# Editing a minibinder against a Selenomonas phosphotransferase EIIA protein

The target is phosphoenolpyruvate-dependent sugar phosphotransferase system EIIA 2 from Selenomonas, possibly a single domain of it.

Target sequence: MFHENQIVFLEDSFSSKNEVIHHLTHRENSAVRDADQYERDVLEREASFATYTIDGVAMPHAKSEGVSTPFVAFARLKTPVRWGTEEGEDARMVFLIGVPKVGSTADNNLHLKILAALSKKLIHDEFRAQLSTANSTKDIYALLQEIEGAF

Starting binder: RRRRRRRRREELLEDFEGMSEFFREAIELLEIAAADEDDEEDEAELIKVYSKLIGGDLSEDEKMLLALLI

The two are predicted to dock like this:
């Protein structure tokens, strides 16, 4: 579910969360078979209710026909981007989440489990501090592996 | 107090007709995760974070019910 190649440190200045979502949904990712469809689904979900959650963290997500396998991508932004509707709701860390929109009903709730597992870790200041100060994608990957045990 | 709040939520869910399986499972996952938190502030923060994240995946009726539960 987590892969080191889906961890990125972005130094670019983005003017909006939609630009960040566009960038992340179109990065090379074997879990995404139709990036345009996945981007549309993530943007639609984001417009319904902004996914800014806590202290600089956003979790854009979607169930999408453009996703072939479940994944979680992580981006750390050098320049924070407004993600919520209120002052101070700027994201510095972005978790992009995708799950298949499968014809089978077996895994309908997988994104709920992913969101719950992420939230349980991310409410802790110490865990967020480790993510914000890590020096390499390898170190971020090791931290994210602590979450994967909850699946 | 946490026990009474949890029981109240369960009673509301049992009475609400037409609730989706998705909403029911989302609430159950929240309650399981929240029960694991020893600190009342951590529990409250988890409820707040998780409910914001799932709110965009719910029907308008389910959003209203969620607001009553939290």
């Amino acid at each position: 579910m987590f892969h080191e190649n889906q961890i990125v440190f972005l130094e670019d200045s983005f003017s909006s969360k939609n630009e960040v979502i566009h960038h992340l949904t179109h990065r090379e990712n074997s879990a995404v078979r139709d990036a345009d469809q996945y981007e549309r689904d993530v943007l639609e979900r984001e417009a319904s209710f902004a996914t800014y959650t806590i202290d600089g963290v956003a979790m854009p997500h979607a169930k999408s026909e453009g996703v072939s396998t479940p994944f979680v991508a992580f981006a750390r932004l050098k320049t924070p981007v407004r993600w919520g509707t209120e002052e101070g709701e700027d994201a510095r860390m972005v978790f992009l989440i995708g799950v298949p929109k499968v014809g089978s009903t077996a895994d309908n709730n997988l994104h709920l489990k992913i969101l719950a597992a992420l939230s349980k870790k991310l409410i802790h200041d110490e865990f967020r501090a480790q993510l914000s100060t890590a020096n390499s994608t390898k170190d971020i990957y090791a931290l994210l592996q602590e979450i994967e045990g909850a699946f | 107090r946490r026990r009474r709040r949890r029981r109240r939520r369960e009673e509301l869910l049992e009475d609400f007709e037409g609730m989706s399986e998705f909403f029911r499972e989302a609430i159950e996952l929240l309650e399981i995760a929240a029960a694991d938190e020893d600190d009342e502030e951590d529990e409250a923060e988890l409820i707040k974070v998780y409910s914001k994240l799932i709110g965009g995946d719910l029907s308008e009726d389910e959003k209203m019910l969620l607001a009553l539960l939290i």

Every structure and binding outcome here is a prediction from a modeled interface, not a measurement.

## Step 1: G56P

The binder's Gly56, in helix 3, hydrogen-bonds through its backbone to the target's Ser48. The G56P variant is a predicted draw, so the starting design remains the incumbent. Proline rests against the target's Arg45 and Phe49, but the Ser48 bond goes, and the binder's Asp57 releases the target's Arg45 and His61. Gains and losses probably cancel.

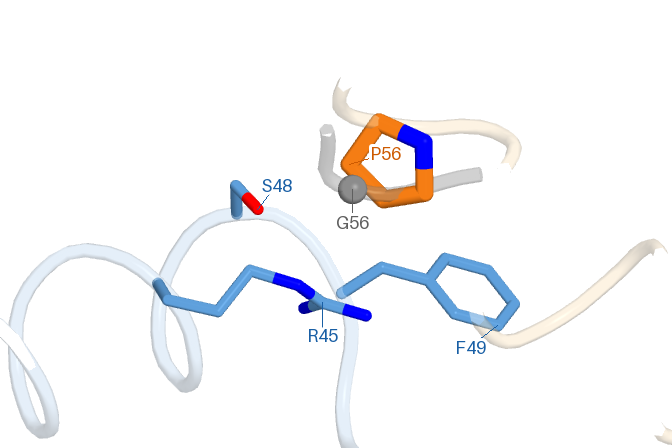
G56P beside the target's Arg45, Ser48 and Phe49, with the old side chain gray, the new one orange and target residues blue. In every panel, a dashed line is a polar contact in that particular model; a bond that most other predictions lack is treated as absent in the text.

## Step 2: A26K, A33D and D57K

In binder helix 2, Ala26 touches the target's Leu112 and Ala33 grazes its Lys120. The binder's Asp57 pairs with the target's Arg45 and His61. Against the incumbent, this trio likely loses on binding and is dropped. No reliable placement emerges. Lysine may crowd the leucine or repel the arginine, but the edits cannot be judged separately.

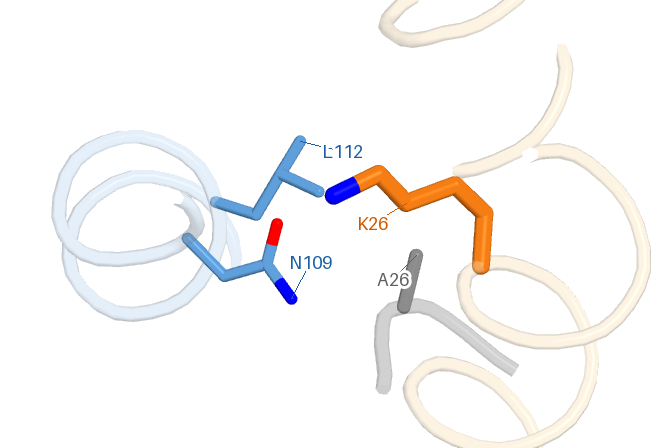
A26K near the target's Asn109 and Leu112.

## Step 3: F22D and K63E

The binder's Phe22, in helix 2, leans on the target's His111 and Leu112, while its Lys63, in helix 4, has no lasting contact. With both edits in place, the target is predicted to be engaged about as well as by the incumbent, which stays. Asp22 forms a salt bridge with the target's own Lys63, perhaps offsetting the lost aromatic packing. The binder's Glu63 remains unengaged.

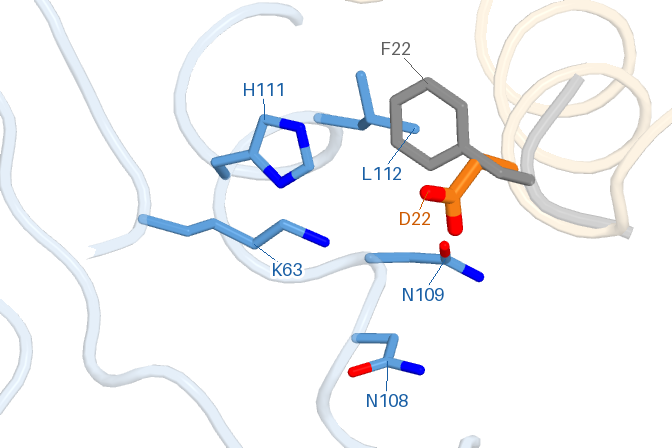
F22D with the target's Lys63, His111 and Leu112.

## Step 4: F22M, L53Q and G56D

Alongside the binder's Phe22 and Gly56, this step changes its Leu53, which nestles among the target's Thr53, Met59 and Leu115 and bonds through its backbone to Arg45. The expectation is that these edits weaken binding, and they are discarded. The variant cannot be placed with confidence. Polar glutamine in a largely greasy pocket is a plausible cause, though either companion could contribute.

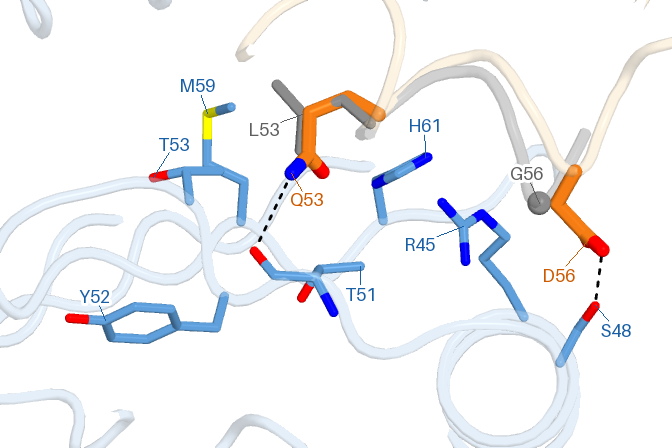
L53Q and G56D among the target's Arg45, Ser48, Thr53, Met59 and His61.

## Step 5: Y50K

The binder's Tyr50, in helix 3, lies against the target's Leu115 and Ala116. The Y50K variant is predicted to bind worse and is set aside. It has no dependable binding geometry. Trading a broad ring for a flexible, charged chain probably leaves this nonpolar patch poorly covered.

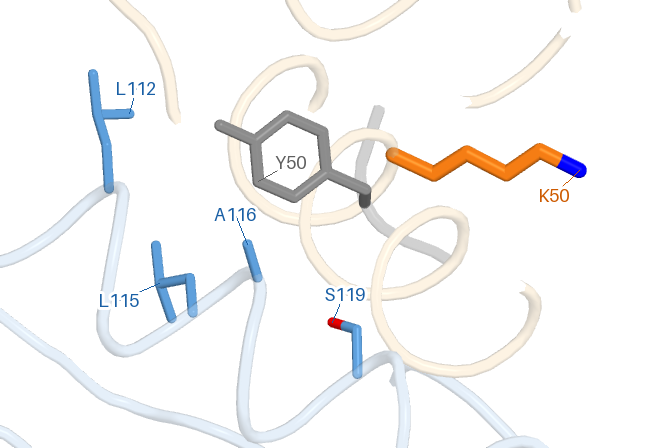
Y50K laid onto the incumbent's pose, near the target's Leu112, Leu115, Ala116 and Ser119.

## Step 6: A33E and Y50F

The binder's Ala33 only brushes the target's Lys120, and its Tyr50 covers the target's Leu115 and Ala116. Against the incumbent, this pair likely wins on binding and takes its place. Glu33 lies along Lys120 and forms a salt bridge with it, while Phe50 keeps the ring's contacts without a hydroxyl to accommodate. Both changes suit their surroundings, and neither can claim the gain alone.

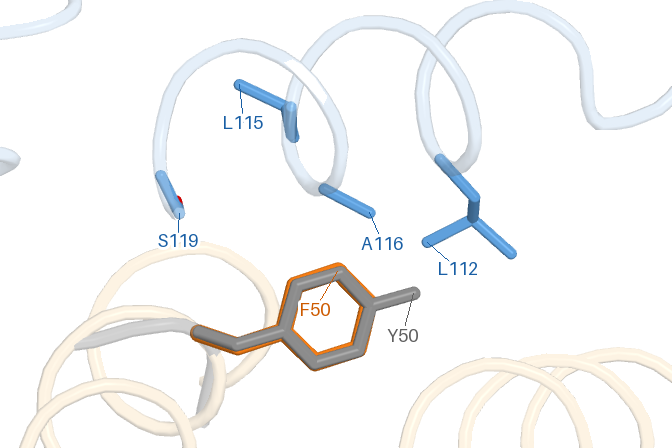
Y50F beside the target's Leu112, Leu115, Ala116 and Ser119.

## Step 7: G55E and G56P

In binder helix 3, Gly55 skims the target's Phe49 and Gly56 bonds to its Ser48. With these edits in place, the modeled target is engaged better than by the incumbent, so both carry forward. Glu55 settles against Phe49, and Pro56 meets the target's Arg45, Ser48 and Phe49. Replacing two glycines probably adds contact surface and steadies the backbone. G56P alone tied earlier, so the difference could come from Glu55, the pairing or the changed background.

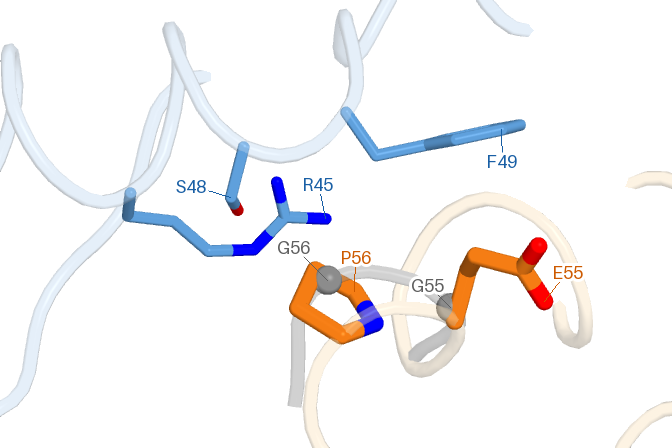
G55E and G56P with the target's Arg45, Ser48 and Phe49.

## Step 8: D36N

The binder's Asp36, in helix 2, touches the target's Lys120 and forms a salt bridge with it. The prediction is that D36N weakens binding, so it is not kept. Asn36 hardly reaches the lysine, and the binder's Lys52 loses backbone-mediated bonds to the target's Arg45 and Thr53 while gaining one to Tyr52. Without a charge, a side chain this short probably cannot hold Lys120.

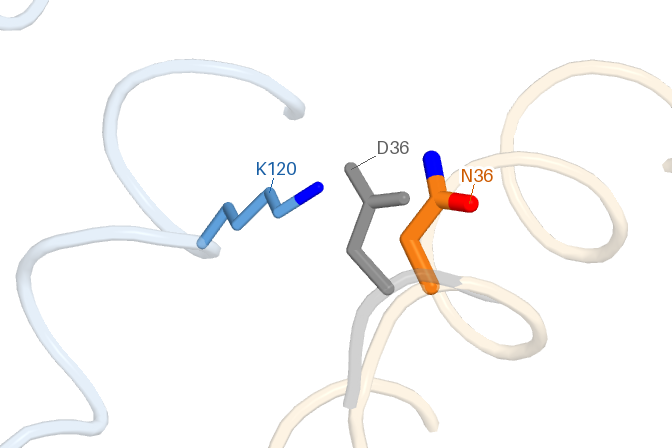
D36N next to the target's Lys120.

## Step 9: E45K, F50Y and E55A

In binder helix 3, Glu45 contacts the target's Ile54 and Ile123, Phe50 its Leu115 and Ala116, and Glu55 its Phe49. This variant is expected to bind worse, and the incumbent stands. Lys45 still meets both isoleucines, but Tyr50 loses Leu115 and Ala55 leaves Phe49. Thinner packing may explain the decline, although no edit is isolated.

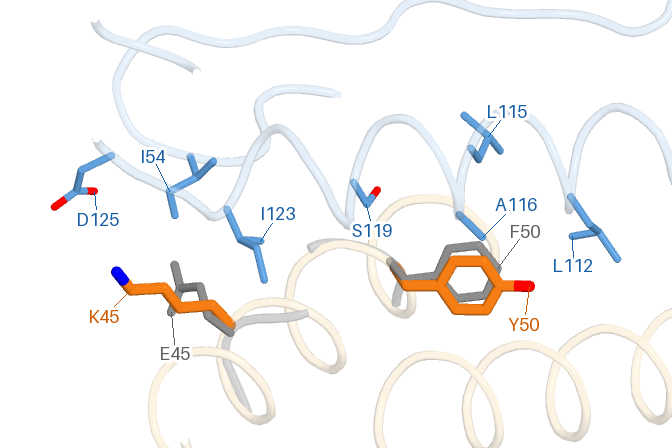
E45K and F50Y near the target's Ile54, Leu115, Ala116 and Ile123.

## Step 10: L29A

The binder's Leu29, in helix 2, sits against the target's Leu112 and Lys113. L29A likely wins on binding and becomes the incumbent. Alanine keeps both contacts, the binder's Ala26 regains Leu112, and its Glu33 now touches the target's Ala116 and Ala117. The smaller side chain seems to let the helices approach more closely, so removing atoms can add contact.

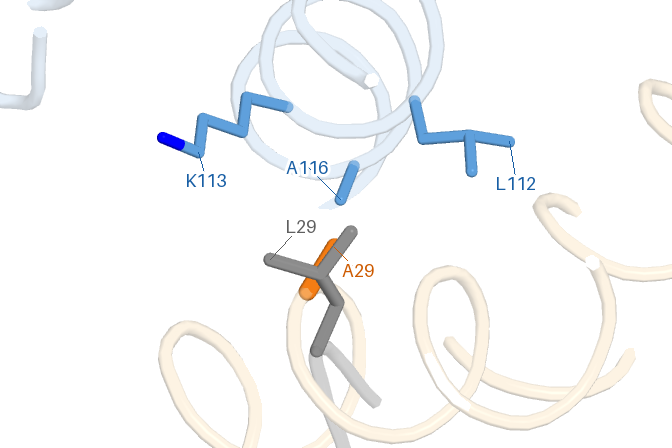
L29A facing the target's Leu112, Lys113 and Ala116.

## Step 11: E37L

The binder's Glu37, in the loop after helix 2, touches the target's Lys120 and hydrogen-bonds to its His124. With E37L in place, the target is predicted to be engaged better than by the incumbent, and the edit is adopted. Leucine gives up the hydrogen bond but contacts both Lys120 and the target's Ile123, which the binder's Asp42 now also reaches. A lysine's stem is hydrocarbon, and covering it and the isoleucine may be worth more than an exposed polar bond.

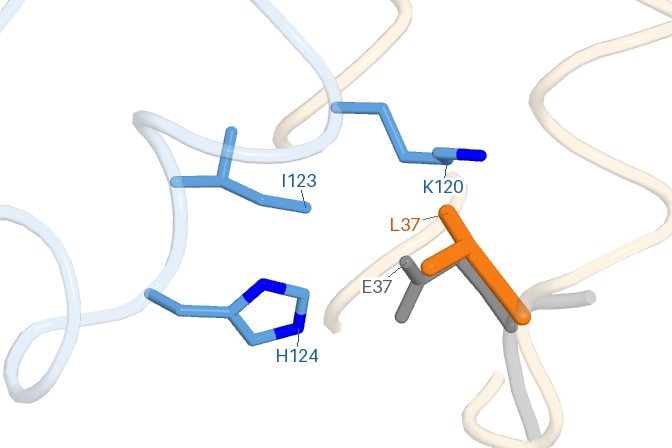
E37L with the target's Lys120, Ile123 and His124.

## Step 12: L46T, V49A and E55R

Along binder helix 3, Leu46 meets the target's Ser119 and Lys120, Val49 its Thr53, Ile54 and Ser119, and Glu55 its Phe49. The expectation is that these edits greatly weaken binding, and all are rejected. No trustworthy complex results. Shrinking two central hydrophobic residues probably hollows out the interface, though the charge reversal may matter too.

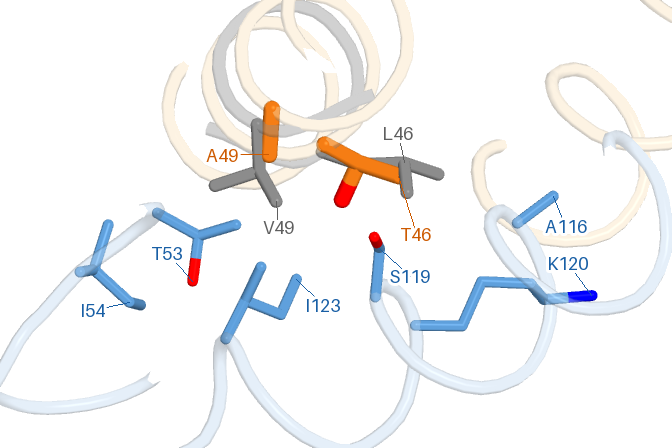
L46T and V49A near the target's Thr53, Ile54, Ser119, Lys120 and Ile123.

## Step 13: I54Y

The binder's Ile54, in helix 3, makes only glancing contact with the target's Arg45, Leu112 and Leu115. The I54Y variant is predicted to bind far worse and is dropped. Tyrosine does press against both leucines, but the binder's Val49 trades the target's Thr53 and Ser119 for Ile123, and its Glu45 loses the target's Ile54. The bulky ring may lever the helix out of position.

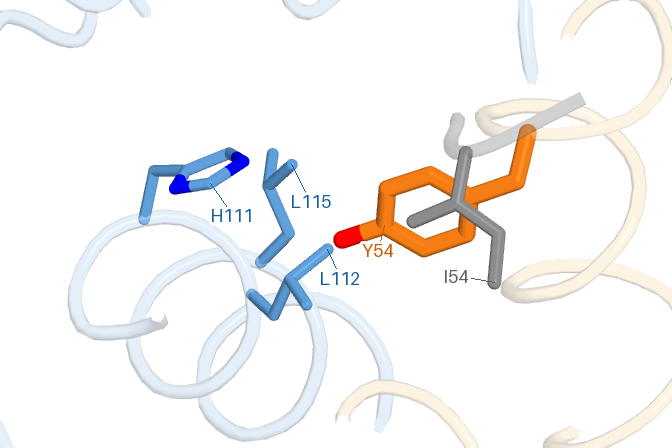
I54Y beside the target's His111, Leu112 and Leu115.

## Step 14: E10R, D36Q and E43V

The binder's Asp36 holds its salt bridge to the target's Lys120, while its Glu10 in helix 1 and Glu43 in helix 3 have no regular target partner. Against the incumbent, the trio likely wins on binding, and all three carry forward. Gln36 lies along Lys120 and hydrogen-bonds to it, perhaps because it reaches further than asparagine. The binder's Arg10 and Val43 stay off the interface but could act through charge or folding, so the credit is unresolved.

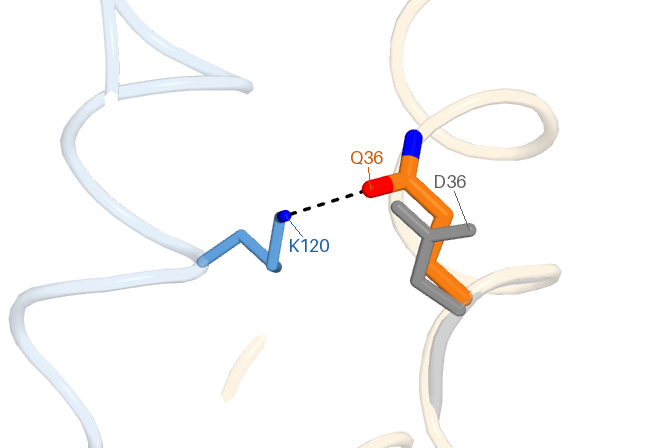
D36Q next to the target's Lys120.

## Step 15: D38E

The binder's Asp38, in the loop, has no persistent contact with the target. With D38E in place, predicted engagement about matches that of the incumbent, which is retained. Glutamate finds no partner either, and the unchanged charge probably leaves the target little to notice.

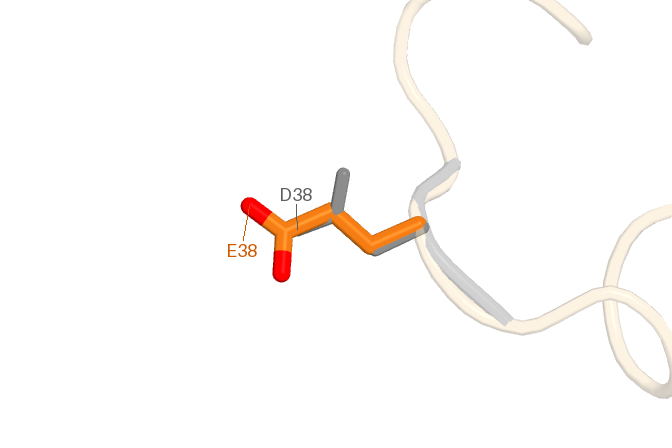
D38E, with no target residue close enough to be drawn.

## Step 16: R24Q, D38E and E45Q

The binder's Arg24, in helix 2, and Asp38 stand clear of the interface, while its Glu45 touches the target's Ile54 and Ile123. The prediction is that these edits leave binding essentially unchanged, so none is kept. The first two positions remain unengaged, and Gln45 preserves both contacts, suggesting that shape matters more than charge there.

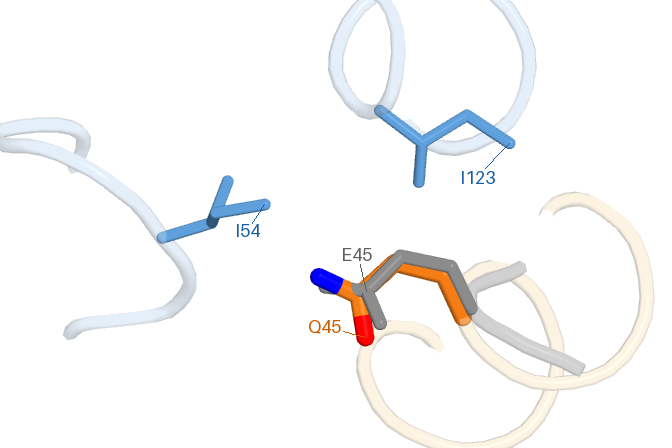
E45Q with the target's Ile54 and Ile123.

## The final design

The best design comes from step 14 and carries E10R, L29A, A33E, D36Q, E37L, E43V, Y50F, G55E and G56P. It has a confidently modeled interface and is predicted to bind far better than the start.

Final binder: RRRRRRRRRRELLEDFEGMSEFFREAIEALEIEAAQLDDEEDVAELIKVFSKLIEPDLSEDEKMLLALLI

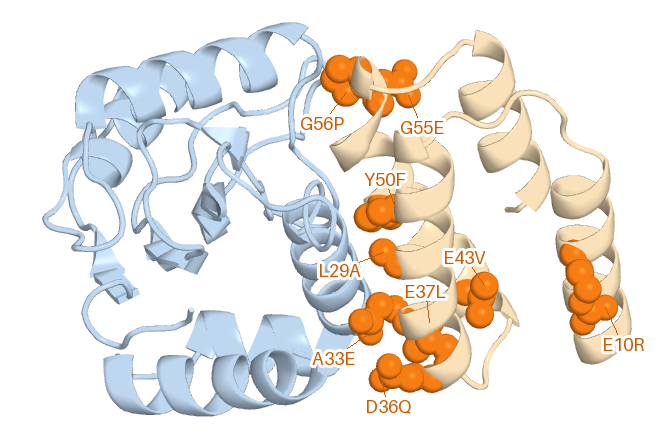
The final complex, with the target pale blue, the binder pale orange and side chains that differ from the start as orange spheres.

## What this target wants

The predictions favor a hydrophobic face on binder helix 3: Leu46, Val49, Phe50 and Leu53 cover the target's Thr53, Ile54, Met59, Leu115, Ala116 and Ser119. Further along, the binder's Glu55 and Pro56 sit against the target's Phe49. Binder position 45 accepts glutamate or glutamine against two target isoleucines.

On helix 2, the models favor alanine at binder position 29, close to the target's Leu112 and Lys113, while position 22 is more forgiving. Around the target's Lys120, they favor a mixture from the binder: an acid at 33, a long polar side chain at 36 and a leucine at 37.

The predictions argue against lysine at binder position 50, asparagine at 36 and a bulky ring at 54. Shrinking positions 46 and 49, making 53 polar and placing lysines at 26 and 57 also look risky, though those edits were tried only in groups.